The target was a bacterial site-specific DNA-methyltransferase (adenine-specific), possibly a single domain of it.

Target sequence: MKQQELTAKNLKSALWETLNEVRSGKMEPGQADSVASQAREILRTTNTQLRVAQQSKRPVAVDVINFAEK

Starting nanobody binder, numbered sequentially rather than by an antibody scheme: QVQLQESGGGLVAAGGSLRLSCAASGNSSILLIMGWYRQAPGKERELVASIFYAGLTDYADSVKGRFTISRDNAKNTVYLAMASLKPEDTAVYYCAAAHFVGSLASIRYEGGYDYWGQGTQVTVSS

Computed backbone of the complex, before any changes:
Amino acid sequence: MKQQELTAKNLKSALWETLNEVRSGKMEPGQADSVASQAREILRTTNTQLRVAQQSKRPVAVDVINFAEK
Amino acid sequence: QVQLQESGGGLVAAGGSLRLSCAASGNSSILLIMGWYRQAPGKERELVASIFYAGLTDYADSVKGRFTISRDNAKNTVYLAMASLKPEDTAVYYCAAAHFVGSLASIRYEGGYDYWGQGTQVTVSS
Repeated sequence: MKQQELTAKNLKSALWETLNEVRSGKMEPGQADSVASQAREILRTTNTQLRVAQQSKRPVAVDVINFAEK
Repeated sequence: QVQLQESGGGLVAAGGSLRLSCAASGNSSILLIMGWYRQAPGKERELVASIFYAGLTDYADSVKGRFTISRDNAKNTVYLAMASLKPEDTAVYYCAAAHFVGSLASIRYEGGYDYWGQGTQVTVSS
């Protein structure tokens, strides 16, 4: 699998590749569920960080900006 | 439970290369993240690189472009290819792994990892 930096764009691509691996029989559905759960939780906690920054009128953390925009 | 065993450390001249390996043994649950930390004498342990089961990577700025992390999911093994080594890369390198991490912050903090190897010494001579 191609190595890519952890960003939202690349996470989306990795999830698409995971779906294709399940379809082709290269990945068990349980393994794919684990990958999806990991991705979902990262996205949920990132959204929480964005909401806190908005509510508190503070800058968004740099690691969140890099994840979301690169 | 899960045990991590590093190999591949040693003494190398500046500008040289080494390849570290870390094999996970024990039970059965998928290790969704694996990675490498390092600790130089008198310093805090720091992230070098981490890699998700799906192949996504995160690197410390100080090693980006010189080090490459990879994993073989069938063997539960993570690798660190180190090139253009500098004396400041001298440290004990630790393999780390977790079944699950919940946030971007957890990826970079040692507390986010469930399992740790014993460490392998890398020494880069000038």

Every structure and binding outcome described here came from computation, not experiment.

The first step introduced V101A, S103L and Y109R into CDR3 of the starting binder, and predicted affinity went down. The backbone of Val101 had hydrogen-bonded to target Gln38 and Ser103 had rested against target Thr45, while Tyr109 had made no steady contact. The variant could not be placed on the target with confidence, so no single substitution could be blamed. The starting binder remained the best design so far.

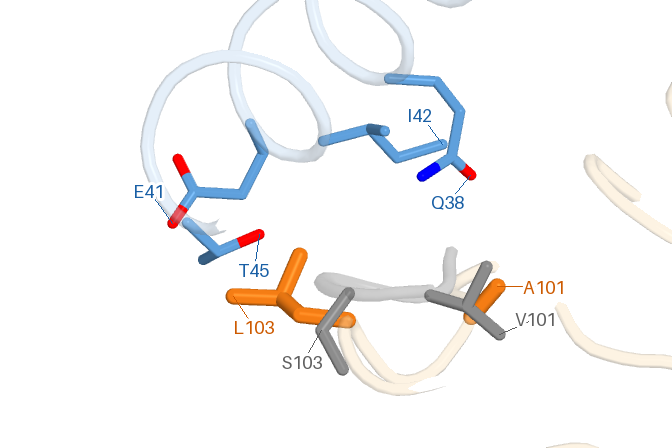
S103L and V101A, overlaid on the earlier pose near target Gln38, Glu41, Ile42 and Thr45, with old side chains gray, new ones orange and target residues blue. Each close-up shows one of several predicted models, with close polar atoms joined by dashes; the text counts only contacts that most of the models share.

The binder was next changed by L32P, G102R and S103Q, which impaired predicted binding. Leu32 in CDR1 had packed against target Ser34, Val35 and Gln38, and the backbone of Gly102 had hydrogen-bonded to target Thr45. No reliable pose emerged. Proline restricts the backbone and arginine adds bulk where glycine had none, so either might have distorted a contacting loop.

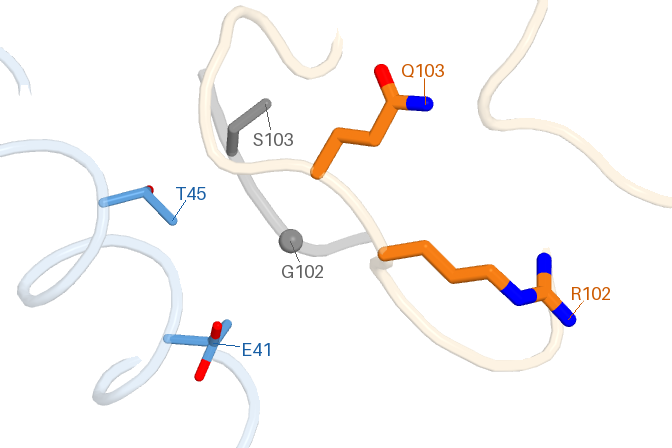
G102R and S103Q, overlaid on the earlier pose near target Glu41 and Thr45.

Under S103N alone, interaction with the target was predicted to be disfavoured. Exchanging the small hydroxyl side chain beside target Thr45 for a larger amide was enough to leave the pose uncertain. This suggested that the starting interface had little tolerance for change there.

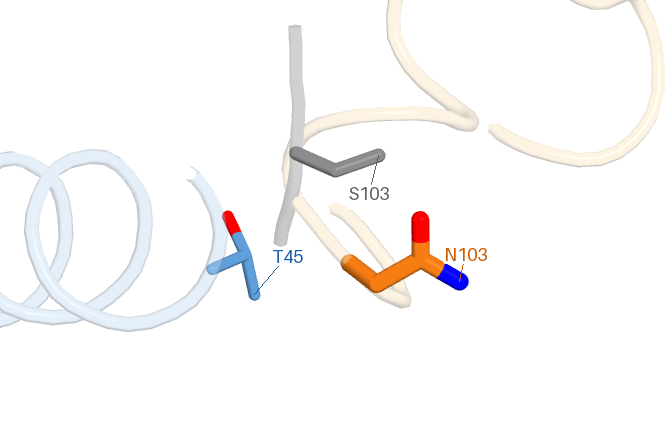
S103N, overlaid on the earlier pose beside target Thr45.

For F52H, F100L and S103R, computed affinity declined from the best design so far. Phe52 in CDR2 had contacted target Leu6, Gln38 and Ile42, and Phe100 in CDR3 had lain along target Ser37, Gln38 and Glu41. Both rings beside Gln38 were thus replaced while a long, charged side chain took the place of Ser103. No dependable model resulted that could separate these effects.

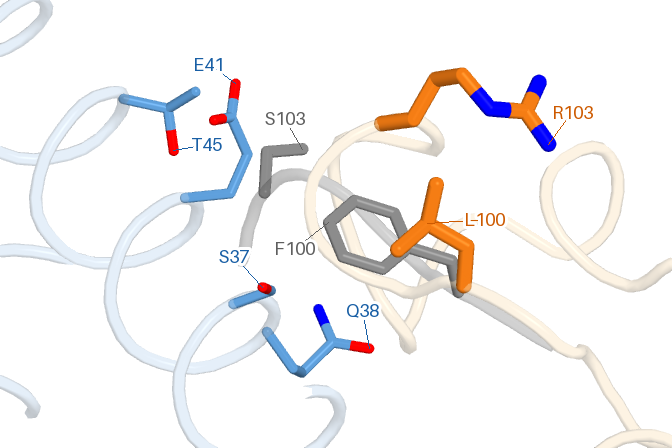
F100L and S103R, overlaid on the earlier pose near target Ser37, Gln38, Glu41 and Thr45.

Modelling I30S, F52L and V101G suggested poorer binding. Ile30 in CDR1 had packed against target Gln31, and all three substitutions made a side chain smaller. Glycine could in principle have kept the backbone hydrogen bond from position 101 to target Gln38, though in a more flexible loop. The placement was too uncertain to show which change mattered.

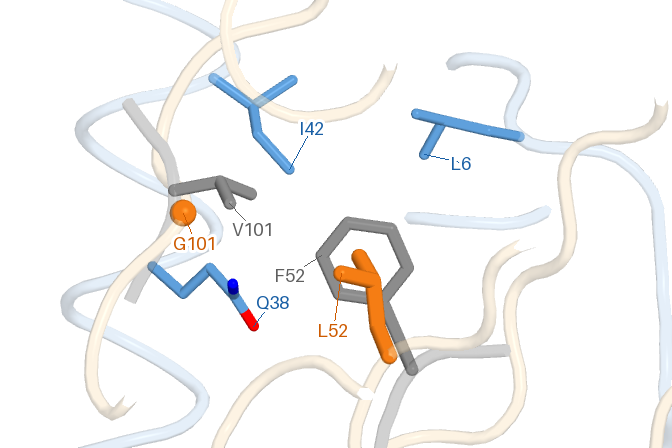
F52L and V101G, with target Leu6, Gln38 and Ile42.

With F52W, L56S and L104F, predicted affinity fell. Leu56 in CDR2 had nestled among target Gln4, Leu6, Asn10, Leu11 and Ala14, and Leu104 in CDR3 against target Ile42, Val64 and Phe67. No credible pose was found. Serine would have covered little of the first patch, and the larger rings at 52 and 104 may have been hard to accommodate.

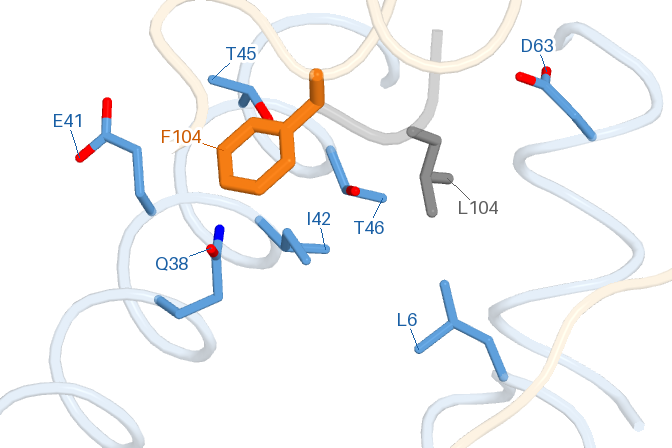
L104F, overlaid on the earlier pose among target Leu6, Gln38, Glu41, Ile42, Thr45, Thr46 and Asp63.

The following step made L32A, L56D and A105L, and modelled binding was impaired. Alanine shortened the side chain facing target Val35, while Ala105 had only grazed target Asp63. Aspartate at 56 would have brought a charge next to target Leu6 and Leu11, a plausible cost, but the complex was too poorly defined to confirm it.

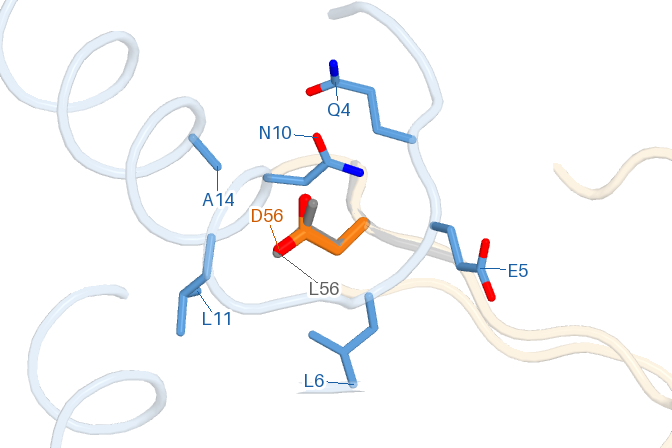
L56D, overlaid on the earlier pose among target Gln4, Glu5, Leu6, Asn10, Leu11 and Ala14.

Under Y53M, interaction with the target was expected to be disfavoured. Tyr53 in CDR2 had hydrogen-bonded to target Gln31, and methionine has neither its hydroxyl nor its ring. This single substitution left no trustworthy pose, implying that one or both features helped to seat the starting binder.

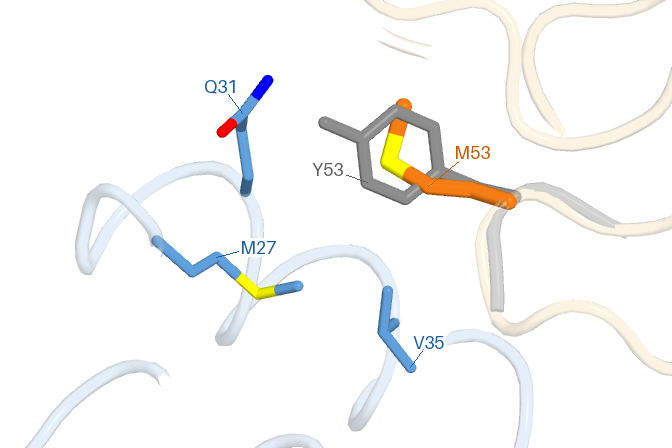
Y53M, with target Met27, Gln31 and Val35.

For L56V, V101Q and L104F, the affinity prediction was again a decline, and the binding mode was unresolved. Both binder leucines were exchanged for other nonpolar residues. Their shapes may therefore have mattered, since valine reaches less far toward target Leu11 and phenylalanine needs more room beside target Ile42. The glutamine at 101 could also have contributed.

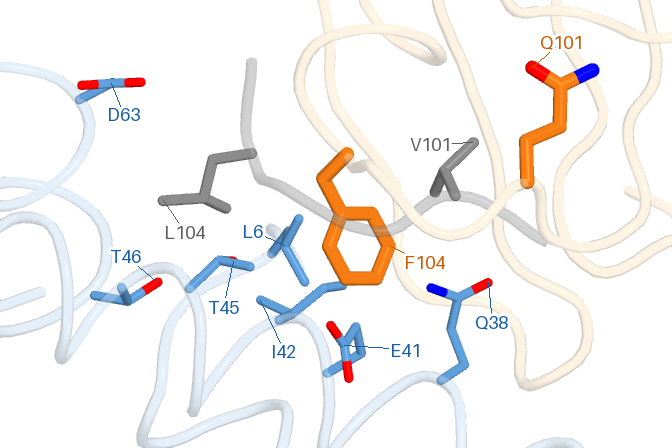
L104F and V101Q, overlaid on the earlier pose among target Leu6, Gln38, Glu41, Ile42, Thr45, Thr46 and Asp63.

Modelling F52W, G55Y and F100L pointed to weaker binding. Gly55 in CDR2 had only brushed target Lys2, Gln3 and Gln4. The variant enlarged two CDR2 side chains and removed the ring beside target Gln38 and Glu41. Crowding was a possible cause, although no firm pose was available to test it.

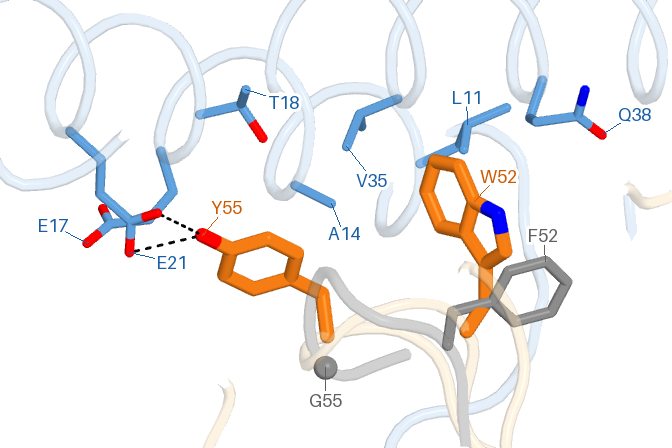
F52W and G55Y, with target Leu11, Ala14, Glu17, Thr18, Glu21, Val35 and Gln38.

With L32D, predicted affinity stayed about level. Asp32 still packed against target Gln38, gave up the leucine's contact with target Val35, and hydrogen-bonded to target Ser34. The new polar bond apparently offset the lost packing, so this position did not strictly need a nonpolar residue. The starting binder was still retained.

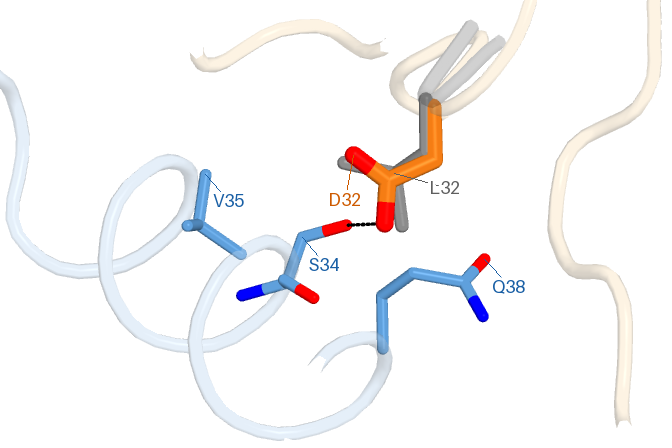
L32D, with target Ser34, Val35 and Gln38.

The binder was then changed by A54I, T57Y and F100Y, which enhanced predicted binding. Ala54 in CDR2 had scarcely reached target Met1, Ala14 and Val35, whereas Ile54 packed against Ala14 and Val35. Tyr57 lost the threonine's additional hydrogen bond to the backbone of target Gln4, but kept the backbone pairing with target Gln4 and Leu6 and lay along target Gln3, Gln4 and Glu5. Tyr100 remained against target Gln38 and Glu41. The added CDR2 packing was a likely source of the gain, though no substitution was tested alone. This variant became the best design so far.

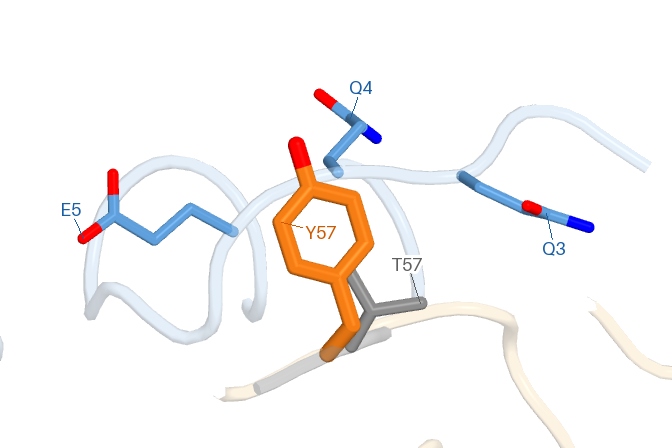
T57Y, with target Gln3, Gln4 and Glu5.

Under L32P, G55A and Y100D, interaction was predicted to be strongly disfavoured, and the pose became unreliable. Gly55 had by now formed a backbone hydrogen bond with target Gln4, possibly in a conformation that suited glycine best. Aspartate at 100 removed a ring and would have put a negative charge near target Glu41. Either change, or the proline in CDR1, could have been responsible.

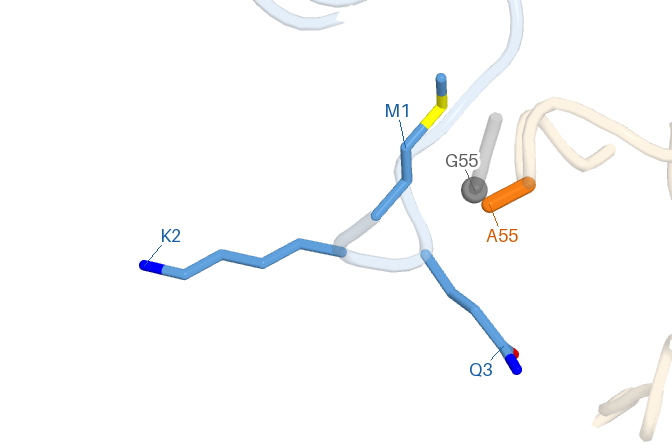
G55A, with target Met1, Lys2 and Gln3.

For L32R alone, computed affinity dropped far below the best design so far, with no convincing placement. Leucine had fitted against target Ser34, Val35 and Gln38. Because aspartate had been tolerated here in the starting binder, arginine's length or positive charge seemed a likelier problem than polarity as such.

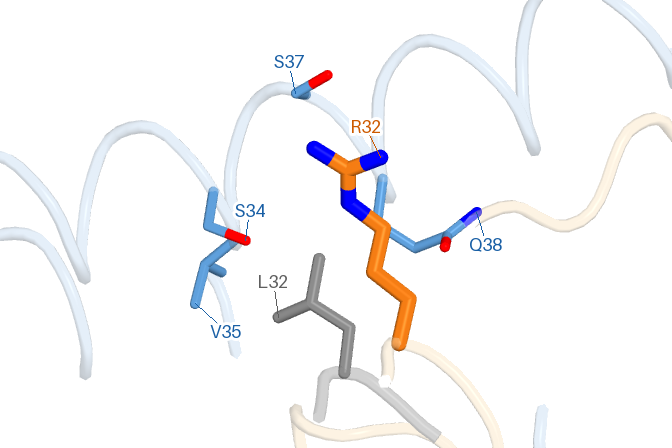
L32R, with target Ser34, Val35, Ser37 and Gln38.

Modelling L32G, Y57S and L104G suggested much poorer binding. These substitutions stripped packing side chains from all three CDRs, including the ring along target Gln3 to Glu5 and the leucine against target Leu6, Ile42, Val64 and Phe67. The pose could no longer be established, consistent with so broad a loss of contact surface.

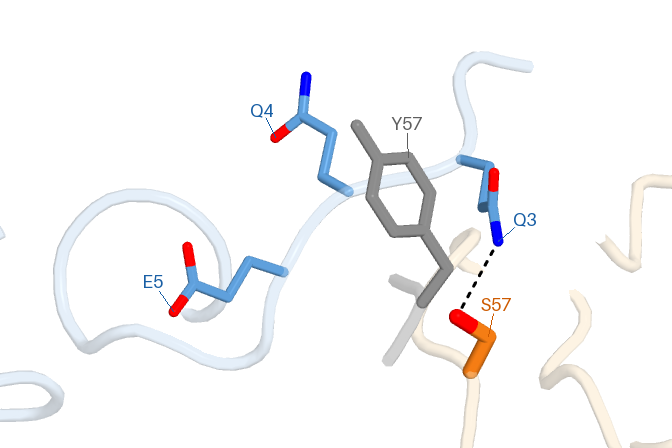
Y57S, with target Gln3, Gln4 and Glu5.

With F52L alone, predicted affinity rose. Leu52 kept the contact with target Gln38 but lost those with target Leu6 and Ile42, while binder Gly102 gained a backbone-to-backbone hydrogen bond with Ile42. The smaller side chain may have let CDR3 settle more closely on the target helix. The earlier decline with F52L had therefore probably reflected its accompanying substitutions or the different background. F52L was carried forward.

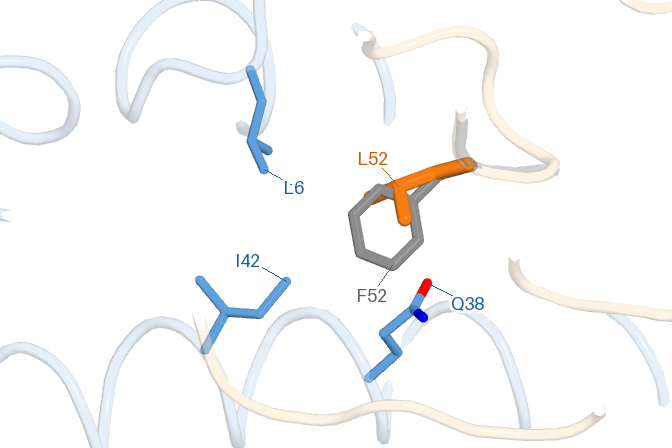
F52L, with target Leu6, Gln38 and Ile42.

The next step brought L32D, D58V and S103N, and predicted binding was impaired. Asp32 packed only against target Gln38, without its earlier hydrogen bond to target Ser34, and Asn103 stayed against target Thr45. Val58 in CDR2 reached target Leu6, as did binder Leu52, and Tyr53 gained contact with target Val35. However, Ile54 lost a contact with target Met1, and Tyr100 lost the packing and hydrogen bond it had by then made with target Ser37. The losses apparently outweighed the gains, and the variant was set aside.

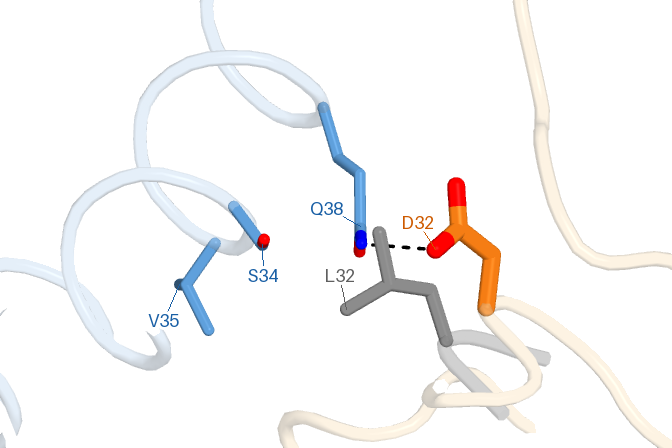
L32D, with target Ser34, Val35 and Gln38.

Under L56N, V101Q and G102N, interaction was expected to be heavily disfavoured. Asn56 touched only target Leu6, giving up target Gln4, Asn10, Leu11 and Ala14. Gln101 preserved the backbone hydrogen bond to target Gln38. Asn102 packed against target Glu41 and bonded through its backbone to target Thr45, but lacked the glycine's bond with target Ile42. The changes at 56 and 102 were thus the likelier causes.

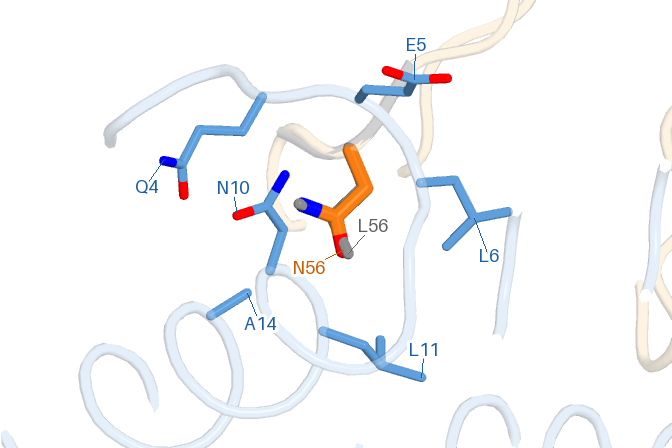
L56N, with target Gln4, Glu5, Leu6, Asn10, Leu11 and Ala14.

For D58V, A105V and S106L, predicted affinity improved on the best design so far. Asp58 had made no steady contact, whereas Val58 packed against target Leu6, and binder Leu52 regained contact with the same residue. In CDR3, Val105 only skimmed target Gln49 and Leu106 made no lasting contact. Nonpolar cover for Leu6 was the most plausible explanation, although D58V was not isolated and had also appeared in a variant that fared worse. All three substitutions were kept.

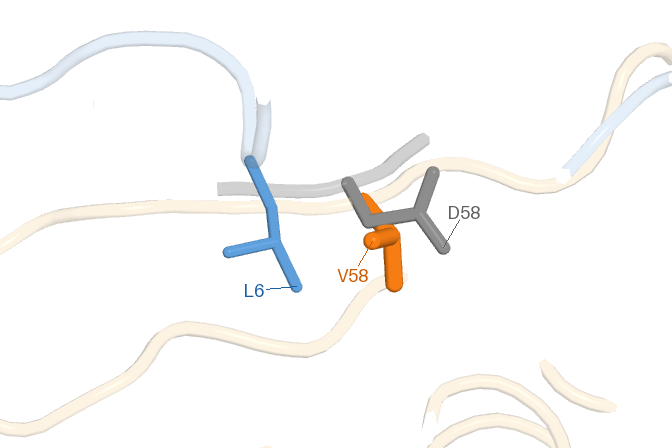
D58V, with target Leu6.

This variant was the best design overall, with a confidently modelled interface and far better predicted binding than the start. It carried F52L, A54I, T57Y, D58V, F100Y, A105V and S106L.

Final sequence: QVQLQESGGGLVAAGGSLRLSCAASGNSSILLIMGWYRQAPGKERELVASILYIGLYVYADSVKGRFTISRDNAKNTVYLAMASLKPEDTAVYYCAAAHYVGSLVLIRYEGGYDYWGQGTQVTVSS

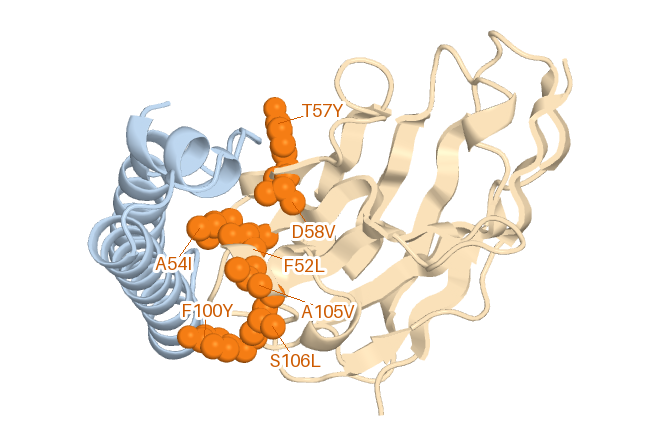
The whole final complex, with the target pale blue, the binder pale orange and side chains that differ from the start as orange spheres.

Taken together, the predictions favoured a binder that paired its CDR2 backbone with the target's N-terminal loop, through Gly55 and Tyr57, and surrounded target Leu6 with aliphatic side chains at 52, 56, 58 and 104. Leu56 also reached target Leu11 and Ala14, and Leu104 reached target Ile42, Val64 and Phe67. Every variant that replaced either leucine fared worse, though always alongside other substitutions. Leucine was preferred to phenylalanine at 52, and the best design had isoleucine at 54 against target Ala14 and Val35 and tyrosine at 57 along target Gln3 to Glu5.

Along the target helix from Gln31 to Thr45, the predictions favoured packing by Ile30 and Leu32, a tyrosine at 100 that hydrogen-bonded to the backbone of target Ser37, and a compact Val101, Gly102 and Ser103 segment whose backbone bonded to target Gln38, Ile42 and Thr45. On their own, arginine at 32, methionine at 53 and asparagine at 103 each lowered predicted binding. Evidence from combined substitutions also argued against proline at 32, tryptophan at 52, polar residues at 56, loss of the ring at 100 and side chains in place of Gly55 or Gly102.